The target is FlgN from Verrucomicrobiota, possibly a single domain of that protein. Its site is a long, helical surface that mixes aliphatic and aromatic side chains with charged ones. The starting design is a 67-residue minibinder with two helices.

Target sequence: MPEKAFVSSIEALEAFRSDLVLYISKARPALEEVSADVTRMRLWLEDDQRRHWQGELRRRGKELEQAQSALFSARVSHLGKETSAELMAVQRAKRAMDEAETKMRVLKKWDRDFESRVDPLVKQTEKLHTVLANDLVQALAYLARTIETLSAYAQVKAQGTQAPGTQIVDPSKMDMT

Starting design: DIEKKIKELEELIEDLEKEFNKAEKNGDNSPDIKRIKKFLKKVVKSFRIARETLREIEKILDKAKKI

Predicted starting complex, target first:
């Protein structure tokens, strides 16, 4: 019974080692992909979206000014009962301007949140990647050596239990002379 | 896709924990086995931390995409 439990322990360690090798092969690309995704998202926010909404802010501001001028001209020209279209155009331009301003505030918030929340997490993953690459290589070597030692010990126990100790019958006990 | 990779790592962590529990349950309590068990426990714990970190990053990136 002890030998059966001992062999089962060796088999579990071998299975763990195999799963550890597989984990390393999958984890390394995942950590690298996360770093790449963070970089892509930062560039998209900083270059693409910021540039886009800064341009939209300028364009929509000009459209609001034009709509306000049209409303003023309509009111001055005694066409007052036809100013509801011009008023609606101003309201639409104001809502469009508000959207662009909101987007700029959201982008500014993300820039701050990225520095405070994401960057520390990325540094943690880089530290883990380094630890995994170094410590896990040592762990695999340690497991392999330990499995070899335990397997050799199991062979010695099997021999001592059945034959070599009994077969030799302790040479000092034989006392042939 | 980060979410897919996180799910794969989650399954592998569960497999590692299962094999560790088998080794702990059936294991000899010799000093060498105890030392290995402590080391494997630290490895599994580190992998749980890594998964939690990746999951948190993924959540933040998903929110950022929705601006």

Every structure and outcome here is computed, so even plausible effects on binding remain unmeasured predictions. Each round is compared with the working design, the best so far. Substitutions are always in the binder, and target residues are marked as such.

## Round 1

F20R and L54Q replace a helix 1 ring lying against target F16 and a helix 2 leucine touching target L31 and V34.

The variant scores far below the starting design and has no reliable pose. Both substitutions put polar groups against hydrophobic residues, a likely cost, though their shares are unknown.

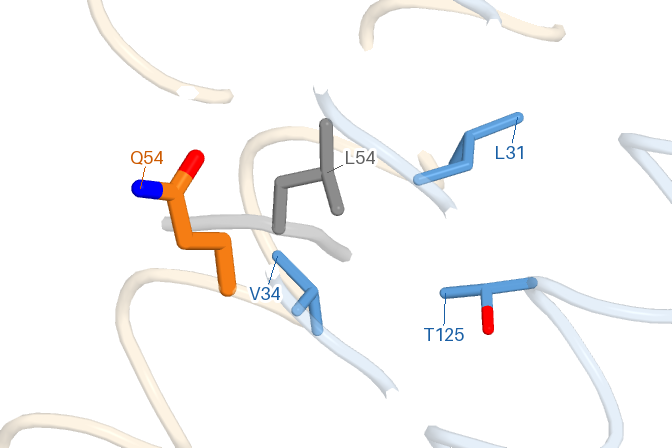
L54Q, overlaid on the earlier pose near target L31, V34 and T125, with the old side chain gray, the new one orange and target residues blue. These views use one predicted model apiece and draw its polar contacts as dashes; the discussion ignores those that don't recur across predictions.

## Round 2

The substitutions are I33K, A64I and I67L. I33 grazes target L150, and A64 meets target M41 and W110. The terminal I67 nestles among target W44, L45, V106, L107 and W110.

This combination scores below the working design. Its placement is uncertain, so the cause could be the new charge or a poorer fit at the C-terminus.

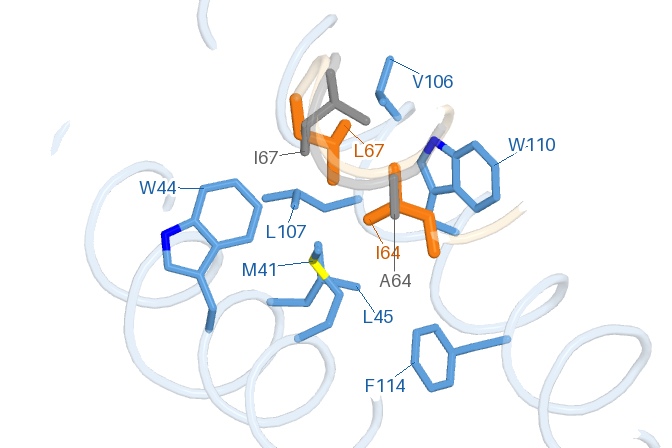
I67L and A64I with target M41, W44, L45, L107 and W110.

## Round 3

D28V changes a loop residue that brushes target F6 and S9. V44P and K65R change helix 2 residues touching target F16 and M41, respectively.

The result falls below the working design, again without a dependable pose. Proline is the natural suspect because it interrupts helical hydrogen bonding, but it is not tested alone.

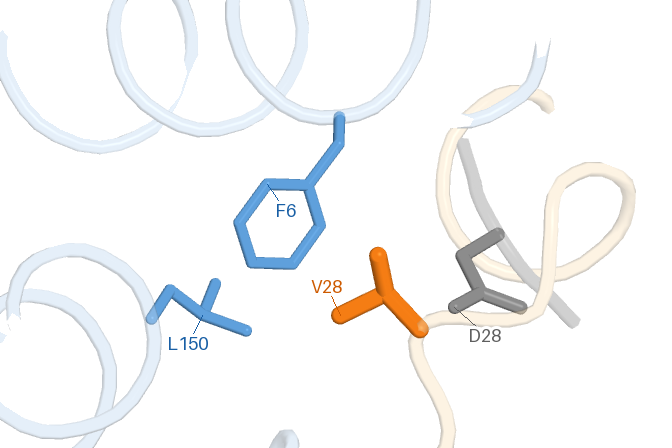
D28V near target F6 and L150.

## Round 4

This round combines K5R, L9I and I36V. K5 touches target A30 and forms a salt bridge with target E33. L9 rests on target Y23, K26 and A27, and I36 on target L13 and T146.

The variant scores above the starting design and becomes the working design. R5 and I9 keep the old partners, while V36 now meets target F16. Elsewhere, binder D32 gains a hydrogen bond to target Y142, and binder K42 a salt bridge with target D135. Slightly better seating of helix 2 may explain the gain.

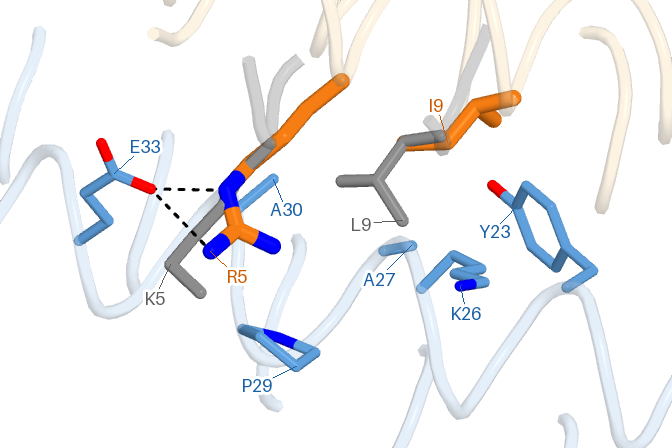
L9I and K5R with target Y23, K26, A27, A30 and E33.

## Round 5

D15E, R35Q and E56I alter three charged residues. D15 just reaches target D19, and R35 leans on target Y142. E56 touches target L121 and pairs with target R117.

Together they score far below the working design, and no trustworthy pose emerges. Isoleucine cannot make the salt bridge, which may contribute, though the other substitutions could matter as much.

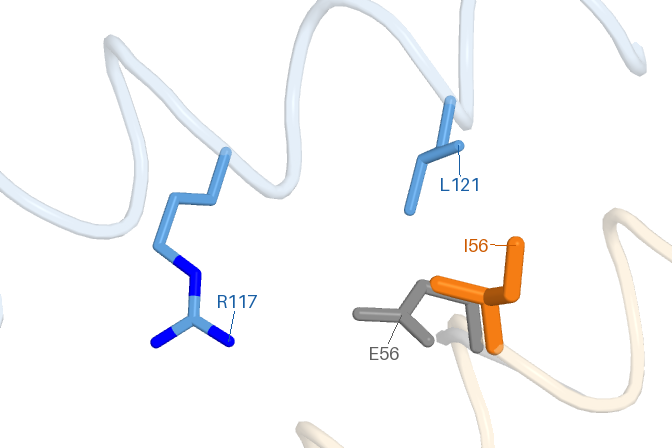
E56I beside target R117 and L121.

## Round 6

S30N changes a loop serine with no stable target contact. F39L replaces a helix 2 ring touching target A139 and Y142.

The pair scores above the working design, and both are carried forward. N30 skims target L150, and L39 keeps the contact with target A139. Binder E19 and F20 now touch target F16, so the benefit may come from a small adjustment of helix 1.

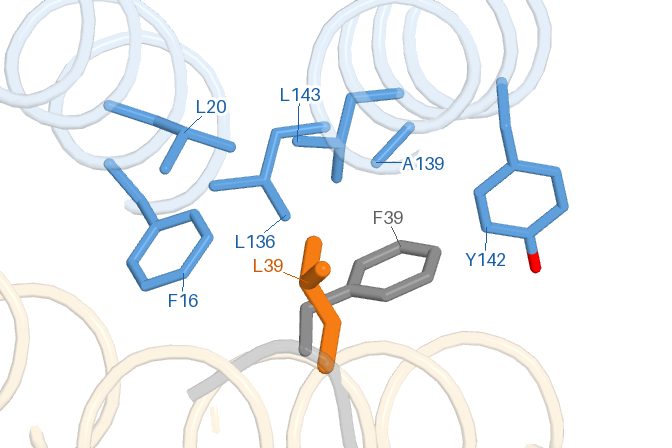
F39L among target F16, L20, A139, Y142 and L143.

## Round 7

Next come I2K, A23Q and A64I. I2 touches target E33 and V34. A23 sits against target A12 and L13, with a backbone hydrogen bond to target S9. A64 lies on target M41 and W110.

The score lands far below the working design's. K2 forms a salt bridge with target D37 and I64 adds target W44, L45 and F114, but Q23 only grazes target A12. The loosening at position 23 may outweigh the new contacts, or isoleucine may crowd position 64, as it also could have in round 2.

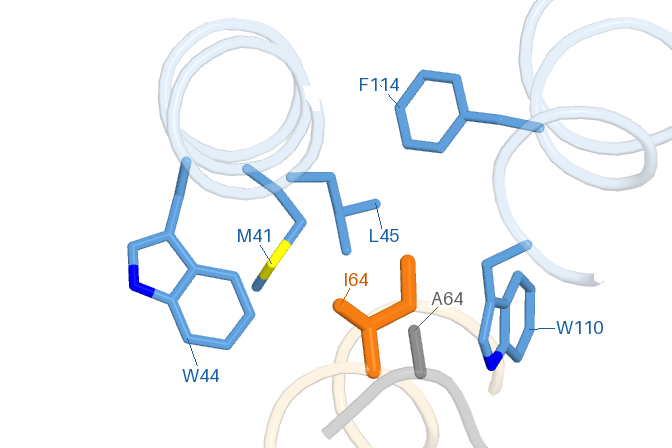
A64I among target M41, W44, L45, W110 and F114.

## Round 8

L16A, E19D and K42M are made together. L16 touches target F16, D19, L20 and Y23. E19 meets target A15 and F16, close to the like charge of target D19. K42 pairs with target D135.

This variant scores above the working design and takes its place. A16 retains target F16 and D19 and gains a backbone hydrogen bond to the latter. Binder D19 keeps the glutamate's neighbors, and M42 lies against target D135 and L136. Binder E8 also gains a salt bridge with target K26. Shorter side chains may let helix 1 settle closer, while methionine may repay the lost charge pair through packing.

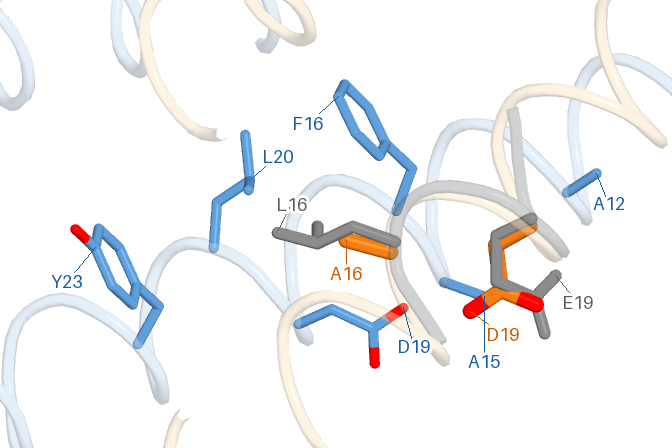
E19D and L16A near target A15, F16, D19, L20 and Y23.

## Round 9

The substitutions are A23Y, N26I and V36A. A23 contacts target S9, A12 and L13. N26 touches target A5 and S9 and hydrogen bonds to target S8. V36 meets target F16 and L143.

The variant scores about level with the working design, which stays. Y23 covers the same three residues, I26 trades its hydrogen bond for packing, and A36 touches target L13. Gains and losses may cancel, and size alone seems unlikely to explain the trouble with Q23.

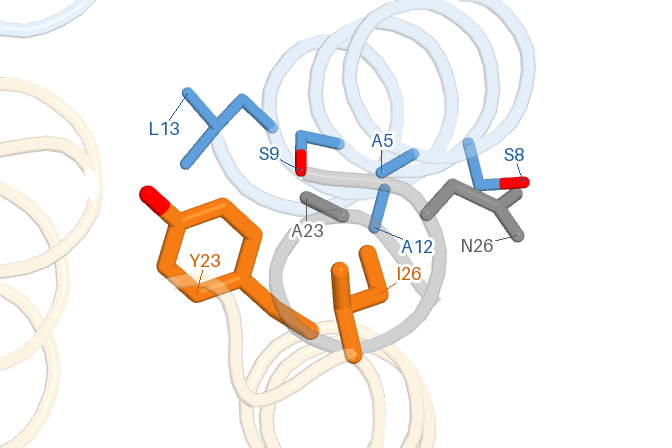
N26I and A23Y near target A5, S8, S9, A12 and L13, with the old binder overlaid on the new pose.

## Round 10

D32S, L40E and L54I all fall in helix 2. D32 brushes target T146 and L150, L40 touches target F16, and L54 touches target L31 and V34.

The score is essentially unchanged, and none is kept. S32 rests on target L150, while E40 and I54 keep their predecessors' partners. Isoleucine plausibly preserves the hydrophobic fit, and glutamate may touch the ring with its carbon atoms while keeping its charge exposed.

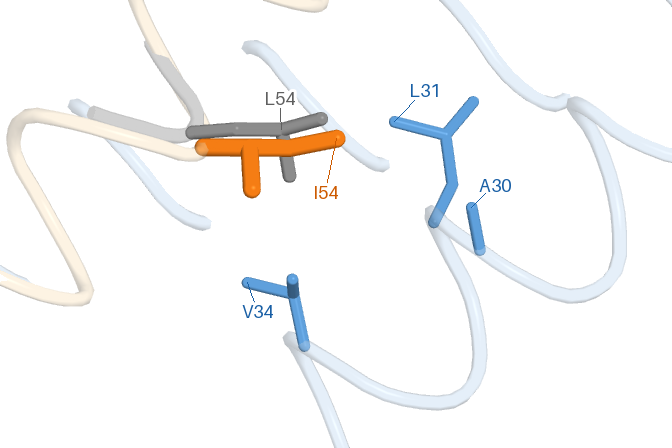
L54I beside target A30, L31 and V34.

## Round 11

L39F restores the original ring where leucine now touches target L20, A139 and L143. K65V shortens a side chain lying on target M41.

The pair scores on a par with the working design and is not adopted. F39 meets target F16, A139, Y142 and L143, and V65 still touches target M41. Either residue seems to suit position 39, which cautions against crediting leucine alone for round 6.

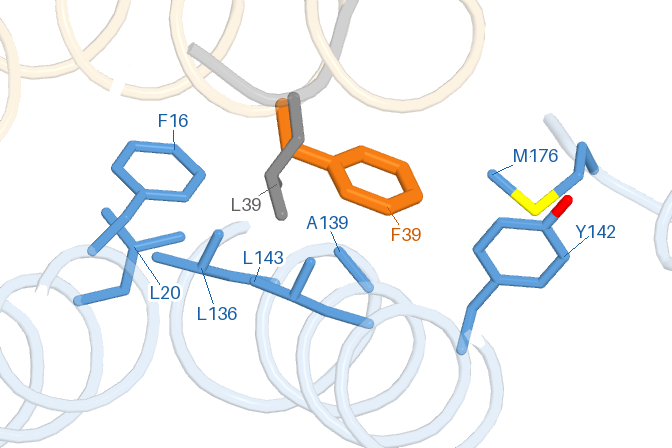
L39F among target F16, L20, A139, Y142 and L143.

## Round 12

E8K reverses the charge that pairs with target K26. M42Q replaces the methionine against target D135 and L136.

The variant scores far below the working design. Neither new side chain holds a lasting target contact. K8 is probably repelled by target K26, and glutamine is a poorer partner for leucine, but the two effects cannot be separated.

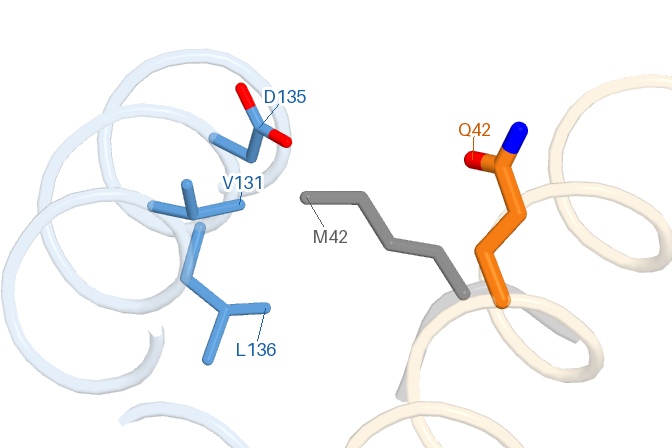
M42Q near target V131, D135 and L136.

## Round 13

M42F, I57L and L61W run along helix 2. M42 touches target D135 and L136, I57 touches target V34 and L121, and L61 sits among target D37, V38, M41 and F114.

This set comes in far below the working design. F42 moves to target V131, L57 to target V38 and M41, and W61 to target M41 and W44. The changed partners suggest that the bulky rings push the helix out of position.

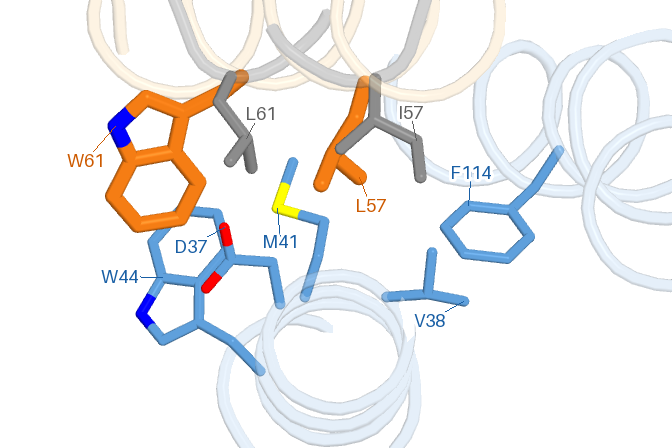
I57L and L61W near target V38, M41, W44 and F114, with the old binder overlaid on the new pose.

## Round 14

This round tries L12D, T53V and L54A. L12 lies on target L22 and K26. T53 touches target L121 and hydrogen bonds to target Q124, and L54 meets target L31 and V34.

Their score is far below the working design's. D12 only skims target K26, and A54 has no persistent partner. V53 touches target L121, Q124 and T125 but loses the hydrogen bond, and binder E8 loses its salt bridge. Stripping hydrophobic packing from both helices is the likely cost.

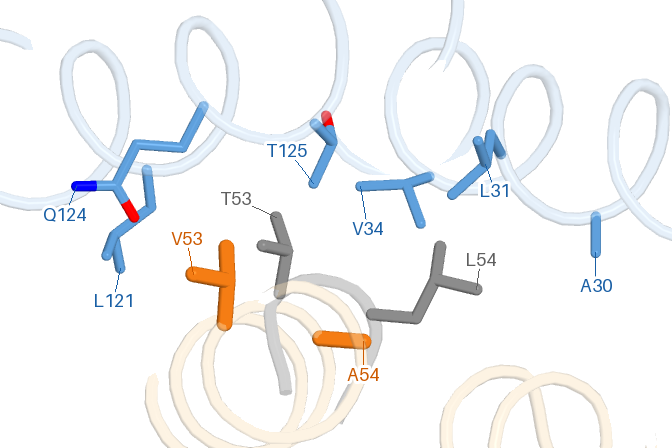
T53V and L54A near target L31, V34, L121 and Q124.

## Round 15

I9G removes the side chain resting on target Y23, K26 and A27. I57L reshapes the one between target V34 and L121.

The variant scores below the working design and is set aside. The pose shifts, G9 scarcely reaches target Y23, and the salt bridge from binder E8 disappears. L57 keeps both partners, so glycine, which packs poorly and weakens helices, is the likelier cause.

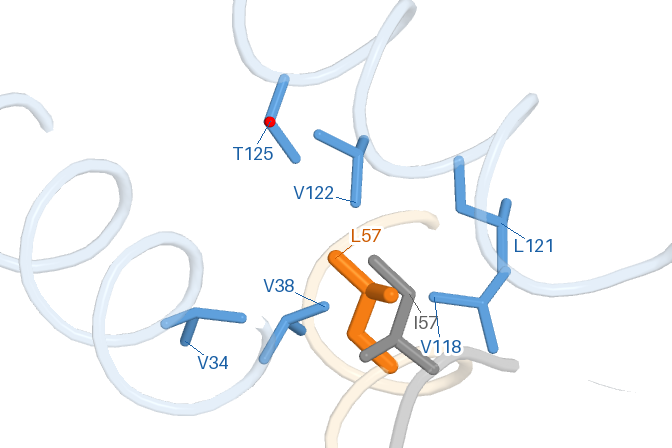
I57L among target V34, V38, V118 and L121.

## What the target wants

The best design is the one from round 8, carrying K5R, L9I, L16A, E19D, S30N, I36V, F39L and K42M. It scores far above the start, with a confidently predicted interface.

Final design: DIEKRIKEIEELIEDAEKDFNKAEKNGDNNPDIKRVKKLLKMVVKSFRIARETLREIEKILDKAKKI

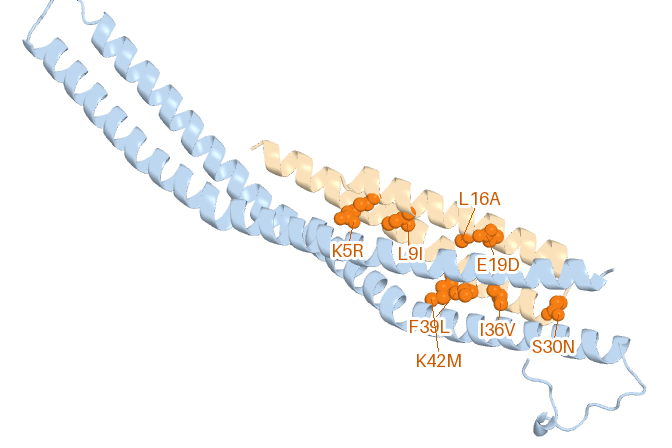
The final complex, with the target pale blue, the binder pale orange and side chains that differ from the start as orange spheres.

The predictions favor hydrophobic contact along both helices, although no substitution is tested alone. On helix 1, aliphatic residues at 9 and 12 cover target L22, Y23 and A27, while a small residue at 16 and a ring at 20 meet target F16. Salt bridges join binder R5 to target E33 and binder E8 to target K26.

On helix 2, the favored choices are leucine or phenylalanine at 39, methionine at 42 against target L136, and leucine or isoleucine at 54 against target L31 and V34. Binder T53 supplies a hydrogen bond to target Q124. Binder I57, L61, A64 and I67 continue the hydrophobic strip to target M41, W44 and W110, and no variant that alters them improves the score.

Positions 23, 26, 32, 36, 40 and 65 tolerate some variation. The predictions argue against proline or glycine in the helices, a positive charge at 8, a polar or tiny residue at 54, and extra bulk at 61 or 64, even where that bulk adds contacts.